# Reading a minibinder interface, swap by swap

The starting design is a 93-residue minibinder set against a bacterial DUF4160 domain-containing protein.

Target sequence: MPENLGNDMADCTGIYHANVESGQGKGREMPSISMFYGLIVYMYFGDNRQHKLPHIHVRYQDEEVIVSIPDGNVLKGRIPPAKMKLLQAWIELHKEELVADWALAAAGEQPYKIDPLR

Starting design: MIEALIANSREEVIKIFKKYDYDILDTIRLLVRDEKGEKFYLAILIMRDKKDGKIKAMVYPADKDVIFSKEQLKELEELAIYIINIKYYEDEN

Computed backbone of the complex, before any changes:
Amino acid sequence: MPENLGNDMADCTGIYHANVESGQGKGREMPSISMFYGLIVYMYFGDNRQHKLPHIHVRYQDEEVIVSIPDGNVLKGRIPPAKMKLLQAWIELHKEELVADWALAAAGEQPYKIDPLR
Amino acid sequence: MIEALIANSREEVIKIFKKYDYDILDTIRLLVRDEKGEKFYLAILIMRDKKDGKIKAMVYPADKDVIFSKEQLKELEELAIYIINIKYYEDEN
């Protein structure tokens, strides 16, 4: 049974379409891209079966929320509402950088740090 | 008309998103080979322009040192257009 998702090879002179990266890129080992007000923000180009939209993982204490970017919509989980408001403000301020970091992550590169919310 | 955009750096991606207001509908990772045979990933972001509703693609080569020839750039643009037509666009109109 062929699994031709995500691993197709392409020659630059005859580039082939390859769908979606299979499997997560071991995102748990990637460093955070920002930290502020007890929030820790991580980005991995990840499991596209569950989260096709660009997204970040945000931890607060023992809670976690997964949020789409650039829109700031909750995909899964929760954190306290006051912290969610701070996160959404930060997303709006840095949405272009977040999308650019997503492009890097999608291409297998390390996303850059983004300034914390002040 | 379907449009493909090439971004060769993080800064170019930022400029595109600052200048235009896009939704990102999908992200596709391609494994490609340079002229030395070394493999690297490209990202293709499938986007919708909020102003006109049209579907566009941005191709990001990831590796800042990759230099595509004019023919390779044309092939990337044609591939991006092909993906958009298959996944998001119908030719009936």
């Amino acid at each position: 049974m062929p699994e031709n998702l995500g691993n197709d090879m392409a020659d630059c002179t005859g580039i082939y379409h390859a769908n979606v990266e299979s499997g997560q890129g071991k995102g748990r080992e990637m460093p955070s891209i920002s930290m502020f007000y007890g929030l820790i923000v991580y980005m991995y180009f990840g499991d596209n079966r569950q989260h096709k939209l660009p997204h970040i993982h945000v931890r607060y204490q023992d809670e976690e929320v997964i949020v789409s970017i650039p829109d700031g919509n909750v995909l899964k989980g929760r954190i306290p509402p006051a912290k969610m408001k701070l996160l959404q403000a930060w997303i709006e301020l840095h949405k272009e950088e977040l999308v650019a970091d997503w492009a890097l992550a999608a291409a297998g590169e390390q996303p850059y740090k983004i300034d914390p919310l002040r | 008309m379907i449009e493909a955009l090439i971004a060769n750096s993080r800064e170019e991606v930022i400029k595109i998103f600052k200048k235009y207001d896009y939704d990102i509908l999908d992200t596709i990772r391609l494994l490609v080979r340079d002229e030395k045979g070394e493999k690297f990933y490209l990202a293709i972001l499938i986007m919708r322009d909020k102003k006109d509703g049209k579907i566009k693609a941005m191709v990001y080569p990831a590796d800042k040192d990759v230099i595509f020839s004019k023919e390779q750039l044309k092939e990337l643009e044609e591939l991006a257009i092909y993906i958009i037509n298959i996944k998001y666009y119908e030719d009936e109109n």

Every structure and outcome here comes from computational prediction, and none is measured.

The binder's first helix lies against a target helix spanning E96 to A107. Binder R10 forms salt bridges with target E97 and D101, while binder V13, I14, F17 and K18 rest alongside. The third and fourth strands cover the same helix around target A103 to A107. On the second strand, binder T27 and R29 meet target F45 and make hydrogen bonds nearby. The second helix reaches a target loop at T13 and I15.

Each trial is compared with the baseline, the best design so far.

## Trial 1

What is the verdict on R to Y at position 29?

Prediction: Strongly detrimental. The baseline stays.

Binder R29 lies against target F45 and hydrogen-bonds to the backbone of target A105 and A106. The tyrosine variant cannot be placed reliably, so its contacts are unknown. A rigid ring plausibly cannot replace arginine's flexible reach and hydrogen-bond donors.

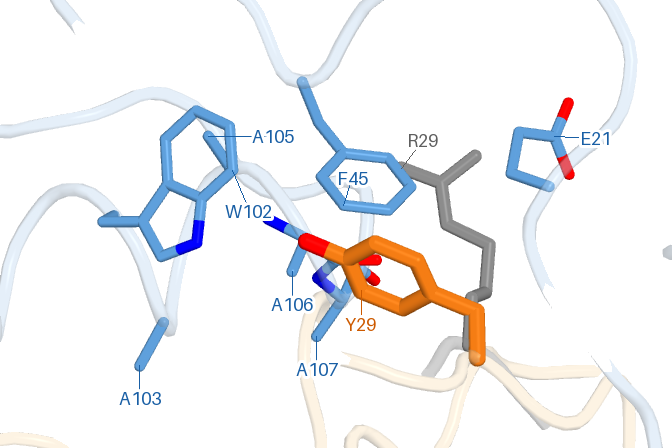
R to Y at position 29, overlaid on the earlier pose, with the old side chain gray, the new one orange and target residues, including F45, A105 and A106, blue. Each close-up shows one of several predicted models, with close polar atoms joined by dashes; the text counts only contacts that most of the models share.

## Trial 2

Suppose someone swaps I to V at position 2. Would that be an upgrade for binding?

Prediction: No, more of a wash. The swap is not kept.

Neither side chain at this loop position stays in contact with the target. Binder Y41 gains a hydrogen bond to target E21, without evident benefit.

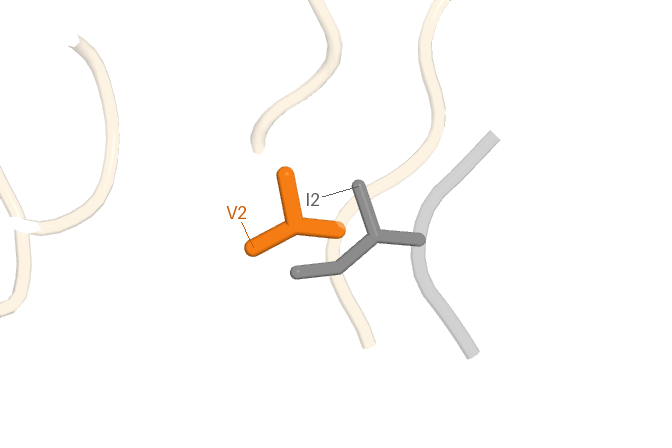
I to V at position 2, with no target residue close enough to draw.

## Trial 3

Is the variant with Y to L at position 60 expected to be the better binder?

Prediction: Yes, better. It becomes the baseline.

On the fourth strand, binder Y60 covers target A103, L104 and A107. Leucine keeps A103 and L104 but gives up A107. The pose shifts, and binder R10 now also packs against target E97. A smaller aliphatic side chain may let the binder settle more comfortably on this nonpolar helix face.

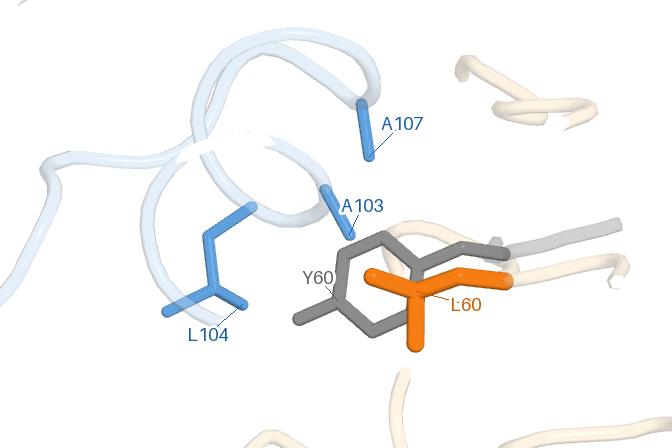
Y to L at position 60, beside target A103, L104 and A107.

## Trial 4

If E to I at position 75 were the only difference from the baseline, would binding remain the same?

Prediction: No, it would decrease sharply. The swap is dropped.

In the current baseline, binder E75 on the second helix has no lasting target contact. Isoleucine only grazes target C12, the pose moves, and binder R10 loses its packing against target E97. Replacing a charge with a branched hydrophobic group may disturb how the helix sits, though these small contact changes hardly explain so large a drop.

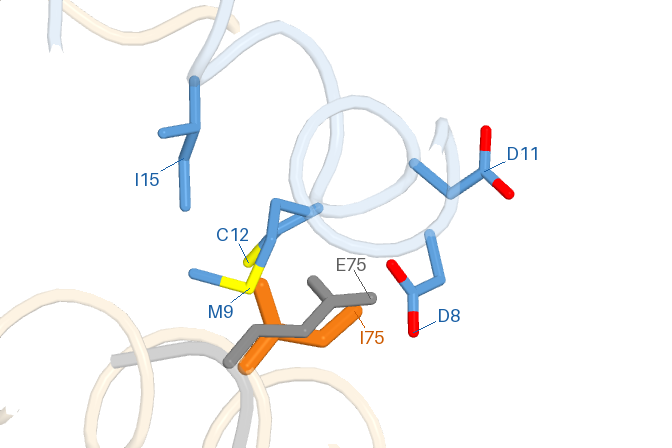
E to I at position 75, with the old binder overlaid on the new pose, near target M9, C12 and I15.

## Trial 5

What do R to E at position 33, V to R at position 66 and Q to E at position 72 together do to affinity?

Prediction: They raise it. All three enter the baseline.

None of the old residues holds a steady target contact. Now binder E33, on the second strand, makes a backbone-to-backbone hydrogen bond with target H17. Binder R66 in a loop and E72 on the second helix brush target Y16. Binder V32 and D34 also come to rest on Y16, and binder L31 on target E21.

This suggests closer pairing of the binder's second strand with the target's strand. A backbone bond needs no particular side chain, however, and no single swap can take the credit.

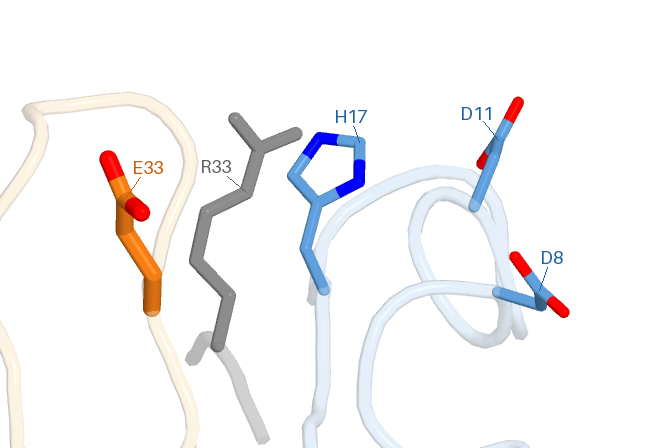
R to E at position 33, near target D8, D11 and H17.

## Trial 6

What is the verdict on I to V at position 28?

Prediction: Neutral. The baseline keeps I28.

On the second strand, isoleucine sits against target V20, which the shorter valine scarcely reaches. Binder Y41 loses contact with target G108, and binder D63 loses a backbone hydrogen bond to target E109. These losses appear tolerable.

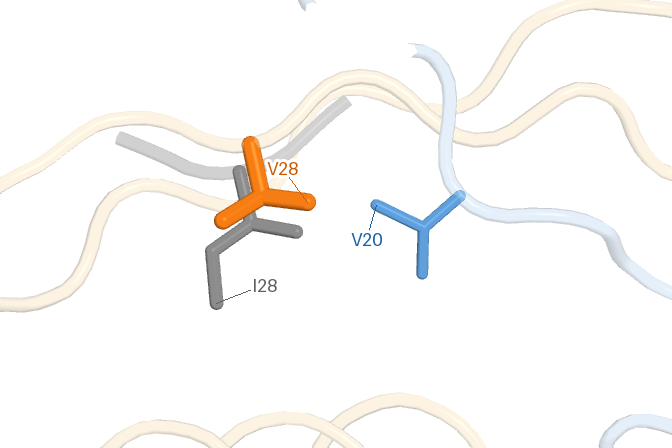
I to V at position 28, beside target V20.

## Trial 7

Suppose someone swaps L to V at position 79. Would that be an upgrade?

Prediction: No, about even. The baseline keeps L79.

From the second helix, leucine touches target C12, T13 and A18. Valine trades A18 for target Y16, while binder V13 loses target V99. Either aliphatic side chain seems to serve against this largely loop-built surface.

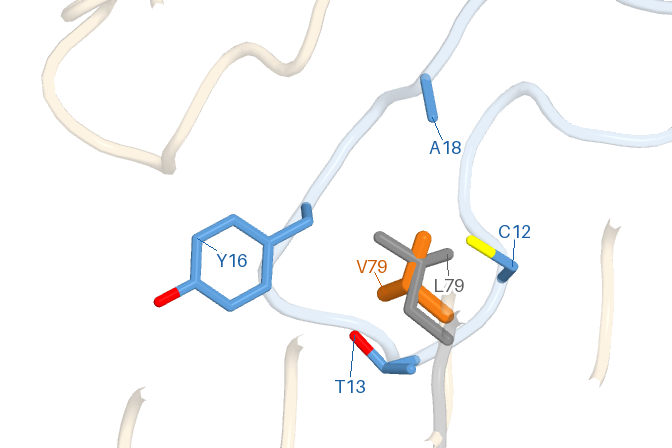
L to V at position 79, among target C12, T13, Y16 and A18.

## Trial 8

Is the variant with V to S at position 13, Y to M at position 41 and R to M at position 66 expected to bind better?

Prediction: No, far worse. None of the swaps is kept.

On the first helix, binder V13 covers target V99 and A100, whereas serine only skims A100. On the third strand, binder M41 retains target A107 but exchanges G108 for E21. Binder position 66 loses its light touch on target Y16.

The pose shifts. Binder R29 loses its hydrogen bond to target A105, and binder V32 leaves target Y16. New packing, including binder L30 on target A18 and N19, does not compensate. A polar serine facing a nonpolar patch is a plausible cost, but the swaps cannot be judged separately.

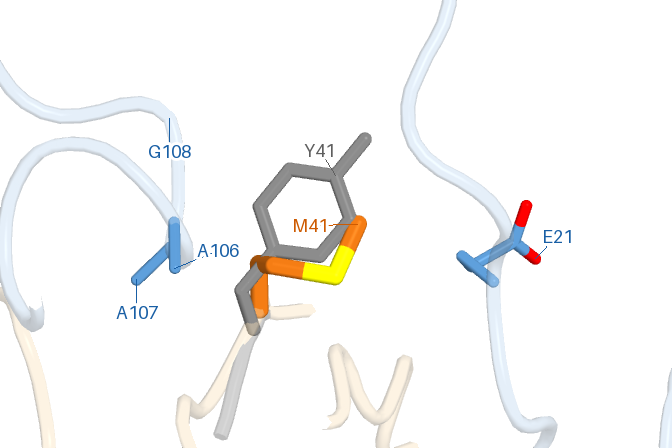
Y to M at position 41, near target E21, A106, A107 and G108.

## Trial 9

If R to E at position 29 were the only change, would binding remain the same?

Prediction: No, it would decrease. The baseline keeps R29.

Glutamate still meets target F45 and packs against target A106. Gone are the hydrogen bonds to the backbone of target A105 and A106, along with the backbone pairing and packing with target E21. Carbonyls at a helix end welcome a positive hydrogen-bond donor, which may explain why both glutamate and tyrosine fall short of arginine.

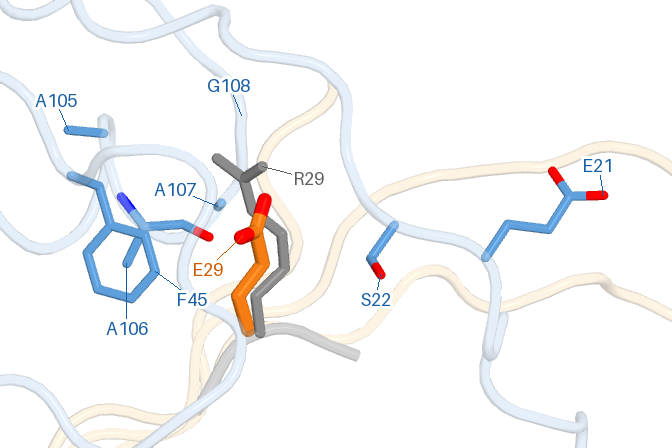
R to E at position 29, near target E21, F45, A105 and A106.

## Trial 10

What does E to D at position 78 do to affinity?

Prediction: It leaves it about unchanged. The baseline stays.

The swap shortens a second-helix side chain and preserves its charge, and neither version engages the target steadily. Some packing disappears elsewhere, including binder K64 on target E109 and binder I83 on target M9, at no clear cost.

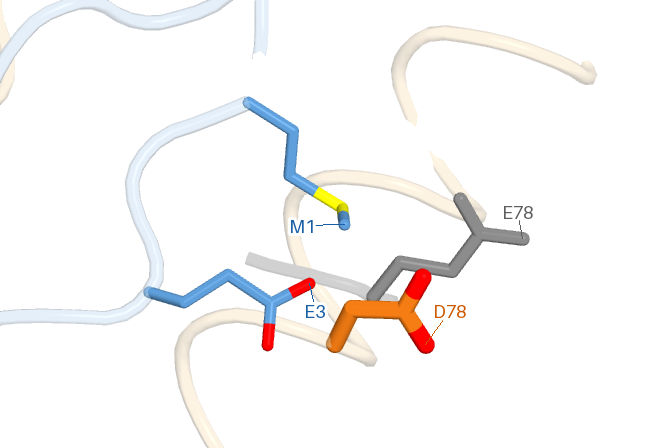
E to D at position 78, with target M1 and E3.

## Trial 11

What is the verdict on D to N at position 63?

Prediction: Beneficial. N63 joins the baseline.

Both versions of this loop residue make a backbone hydrogen bond to target E109. No contact is gained, while binder V13 loses target V99 and binder L79 loses target T13, so the contacts do not explain the improvement. One possibility is that a neutral amide relieves repulsion from the negatively charged E109.

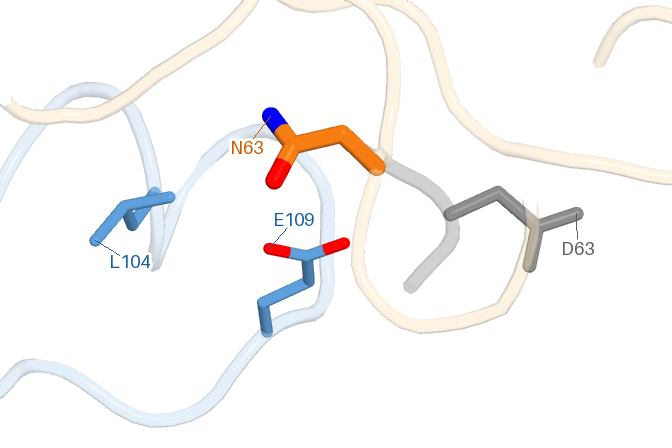
D to N at position 63, near target L104 and E109.

## Trial 12

Suppose someone swaps E to G at position 90. Would binding improve?

Prediction: No, it is a wash. The swap is not kept.

Neither residue makes a lasting target contact. Glycine tends to loosen helices, but that may matter little at the far end of the second helix.

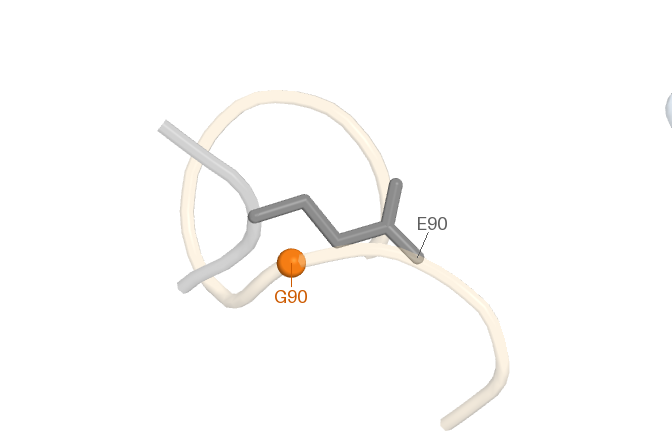
E to G at position 90, with no target residue near enough to show.

## Trial 13

Is the variant with A to G at position 62, Y to S at position 82 and N to K at position 85 expected to be the better binder?

Prediction: No, comparable. The baseline stays.

Binder A62, in a loop, rests on target E109, whereas glycine only brushes target A107 and E109. On the second helix, binder S82 picks up a faint contact with target C12, and position 85 remains unengaged. Binder E72 gains packing on target Y16. These small changes may cancel, or each may matter little.

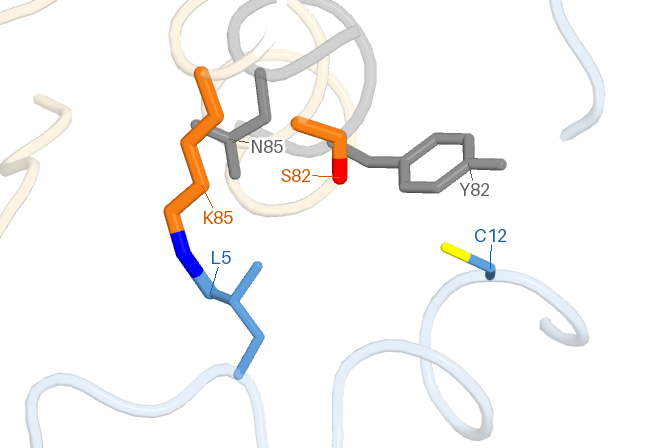
Y to S at position 82 and N to K at position 85, with the old binder overlaid on the new pose, near target L5 and C12.

## Trial 14

If F to M at position 17 were the only difference, would binding remain the same?

Prediction: Yes, roughly the same. The baseline keeps F17.

Both side chains reach from the first helix to target E96 and V99. The site seems to accept hydrophobic bulk with or without an aromatic ring.

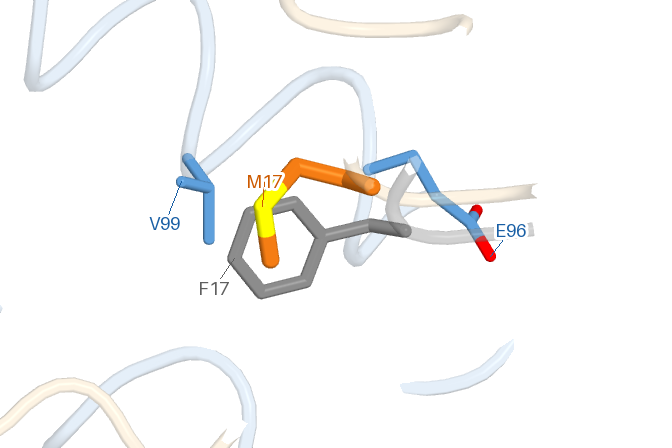
F to M at position 17, beside target E96 and V99.

## Trial 15

What does A to G at position 62 do to affinity on its own?

Prediction: It leaves it essentially unchanged. The baseline keeps A62.

As in trial 13, packing on target E109 gives way to glancing contact with target A107 and E109. With the swap isolated, the alanine methyl group appears dispensable.

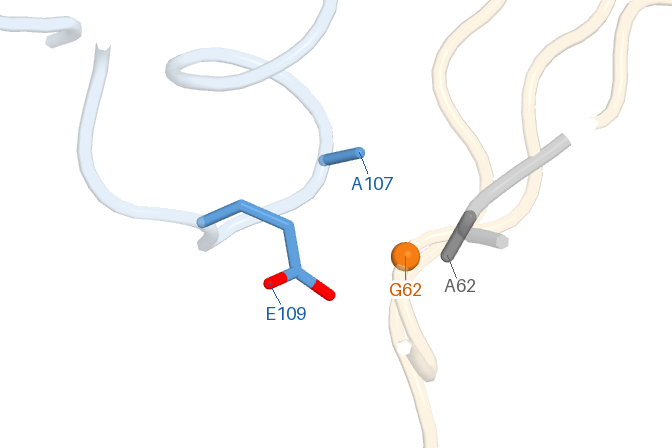
A to G at position 62, near target A107 and E109.

## Trial 16

What is the verdict on V to F at position 13?

Prediction: Neutral. The baseline keeps V13.

Valine touches target A100, and the larger ring extends to target V99 and A103 too, while binder Y41 loses target G108. There is evidently room for more nonpolar bulk, but filling it brings no predicted reward.

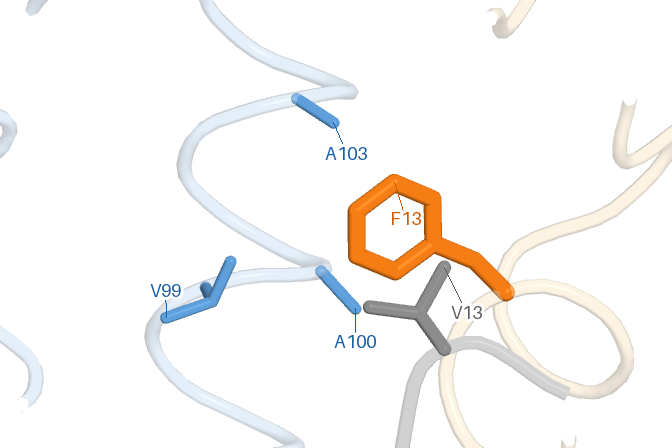
V to F at position 13, against target V99, A100 and A103.

## Trial 17

Suppose someone swaps T to M at position 27. Would that be an upgrade for binding?

Prediction: No, a downgrade. The baseline keeps T27.

Binder T27 nestles against target F45 and W102 and hydrogen-bonds to W102. Methionine keeps F45 and reaches target A106, but loses W102 altogether. Binder R29 also loses its hydrogen bond to target A105, binder L45 leaves target A103, and binder K87 approaches the like-charged target K52. The site probably suits a compact hydroxyl-bearing residue, with a longer chain unsettling its neighbours.

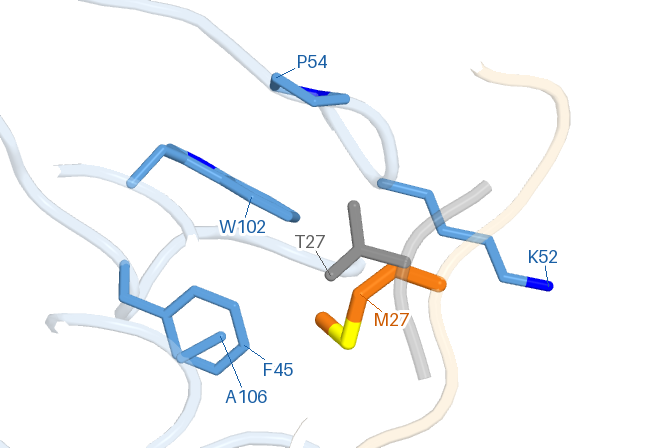
T to M at position 27, near target F45, W102 and A106.

## The resulting design

The best design overall is the baseline set in trial 11: MIEALIANSREEVIKIFKKYDYDILDTIRLLVEDEKGEKFYLAILIMRDKKDGKIKAMVLPANKDRIFSKEELKELEELAIYIINIKYYEDEN

It carries L60, E33, R66, E72 and N63 from trials 3, 5 and 11. It is predicted to bind far better than the starting design, with a confidently modelled interface.

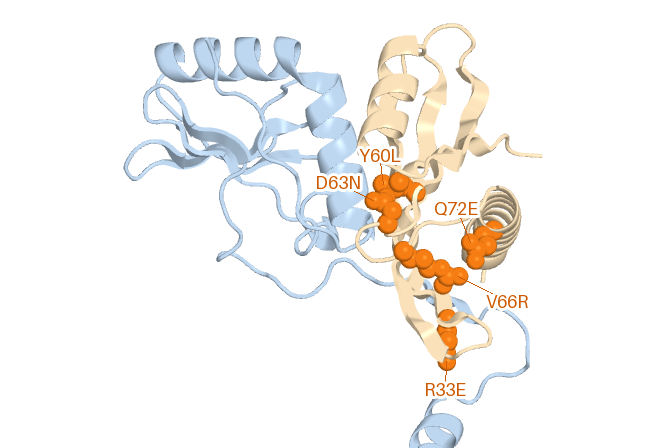
The whole final complex, with the target pale blue, the binder pale orange and side chains that differ from the start as orange spheres.

## What this target wants from a binder

The predictions favor specific polar chemistry on the binder's second strand: threonine at position 27 for target W102, and arginine at position 29 for the backbone of target A105 and A106. The best design also pairs the backbone of binder positions 29, 31 and 33 with target E21, N19 and H17.

Along the target helix, they favor nonpolar cover, with leucine over tyrosine at binder position 60. Binder position 13 accepts valine or phenylalanine, and position 17 phenylalanine or methionine. Binder R10 supplies salt bridges to target E97 and D101, although no trial tests it. Near target E109, neutral asparagine is preferred to aspartate at binder position 63.

The predictions argue against tyrosine or glutamate at binder position 29, methionine at 27, isoleucine at 75, and the combination of S13, M41 and M66.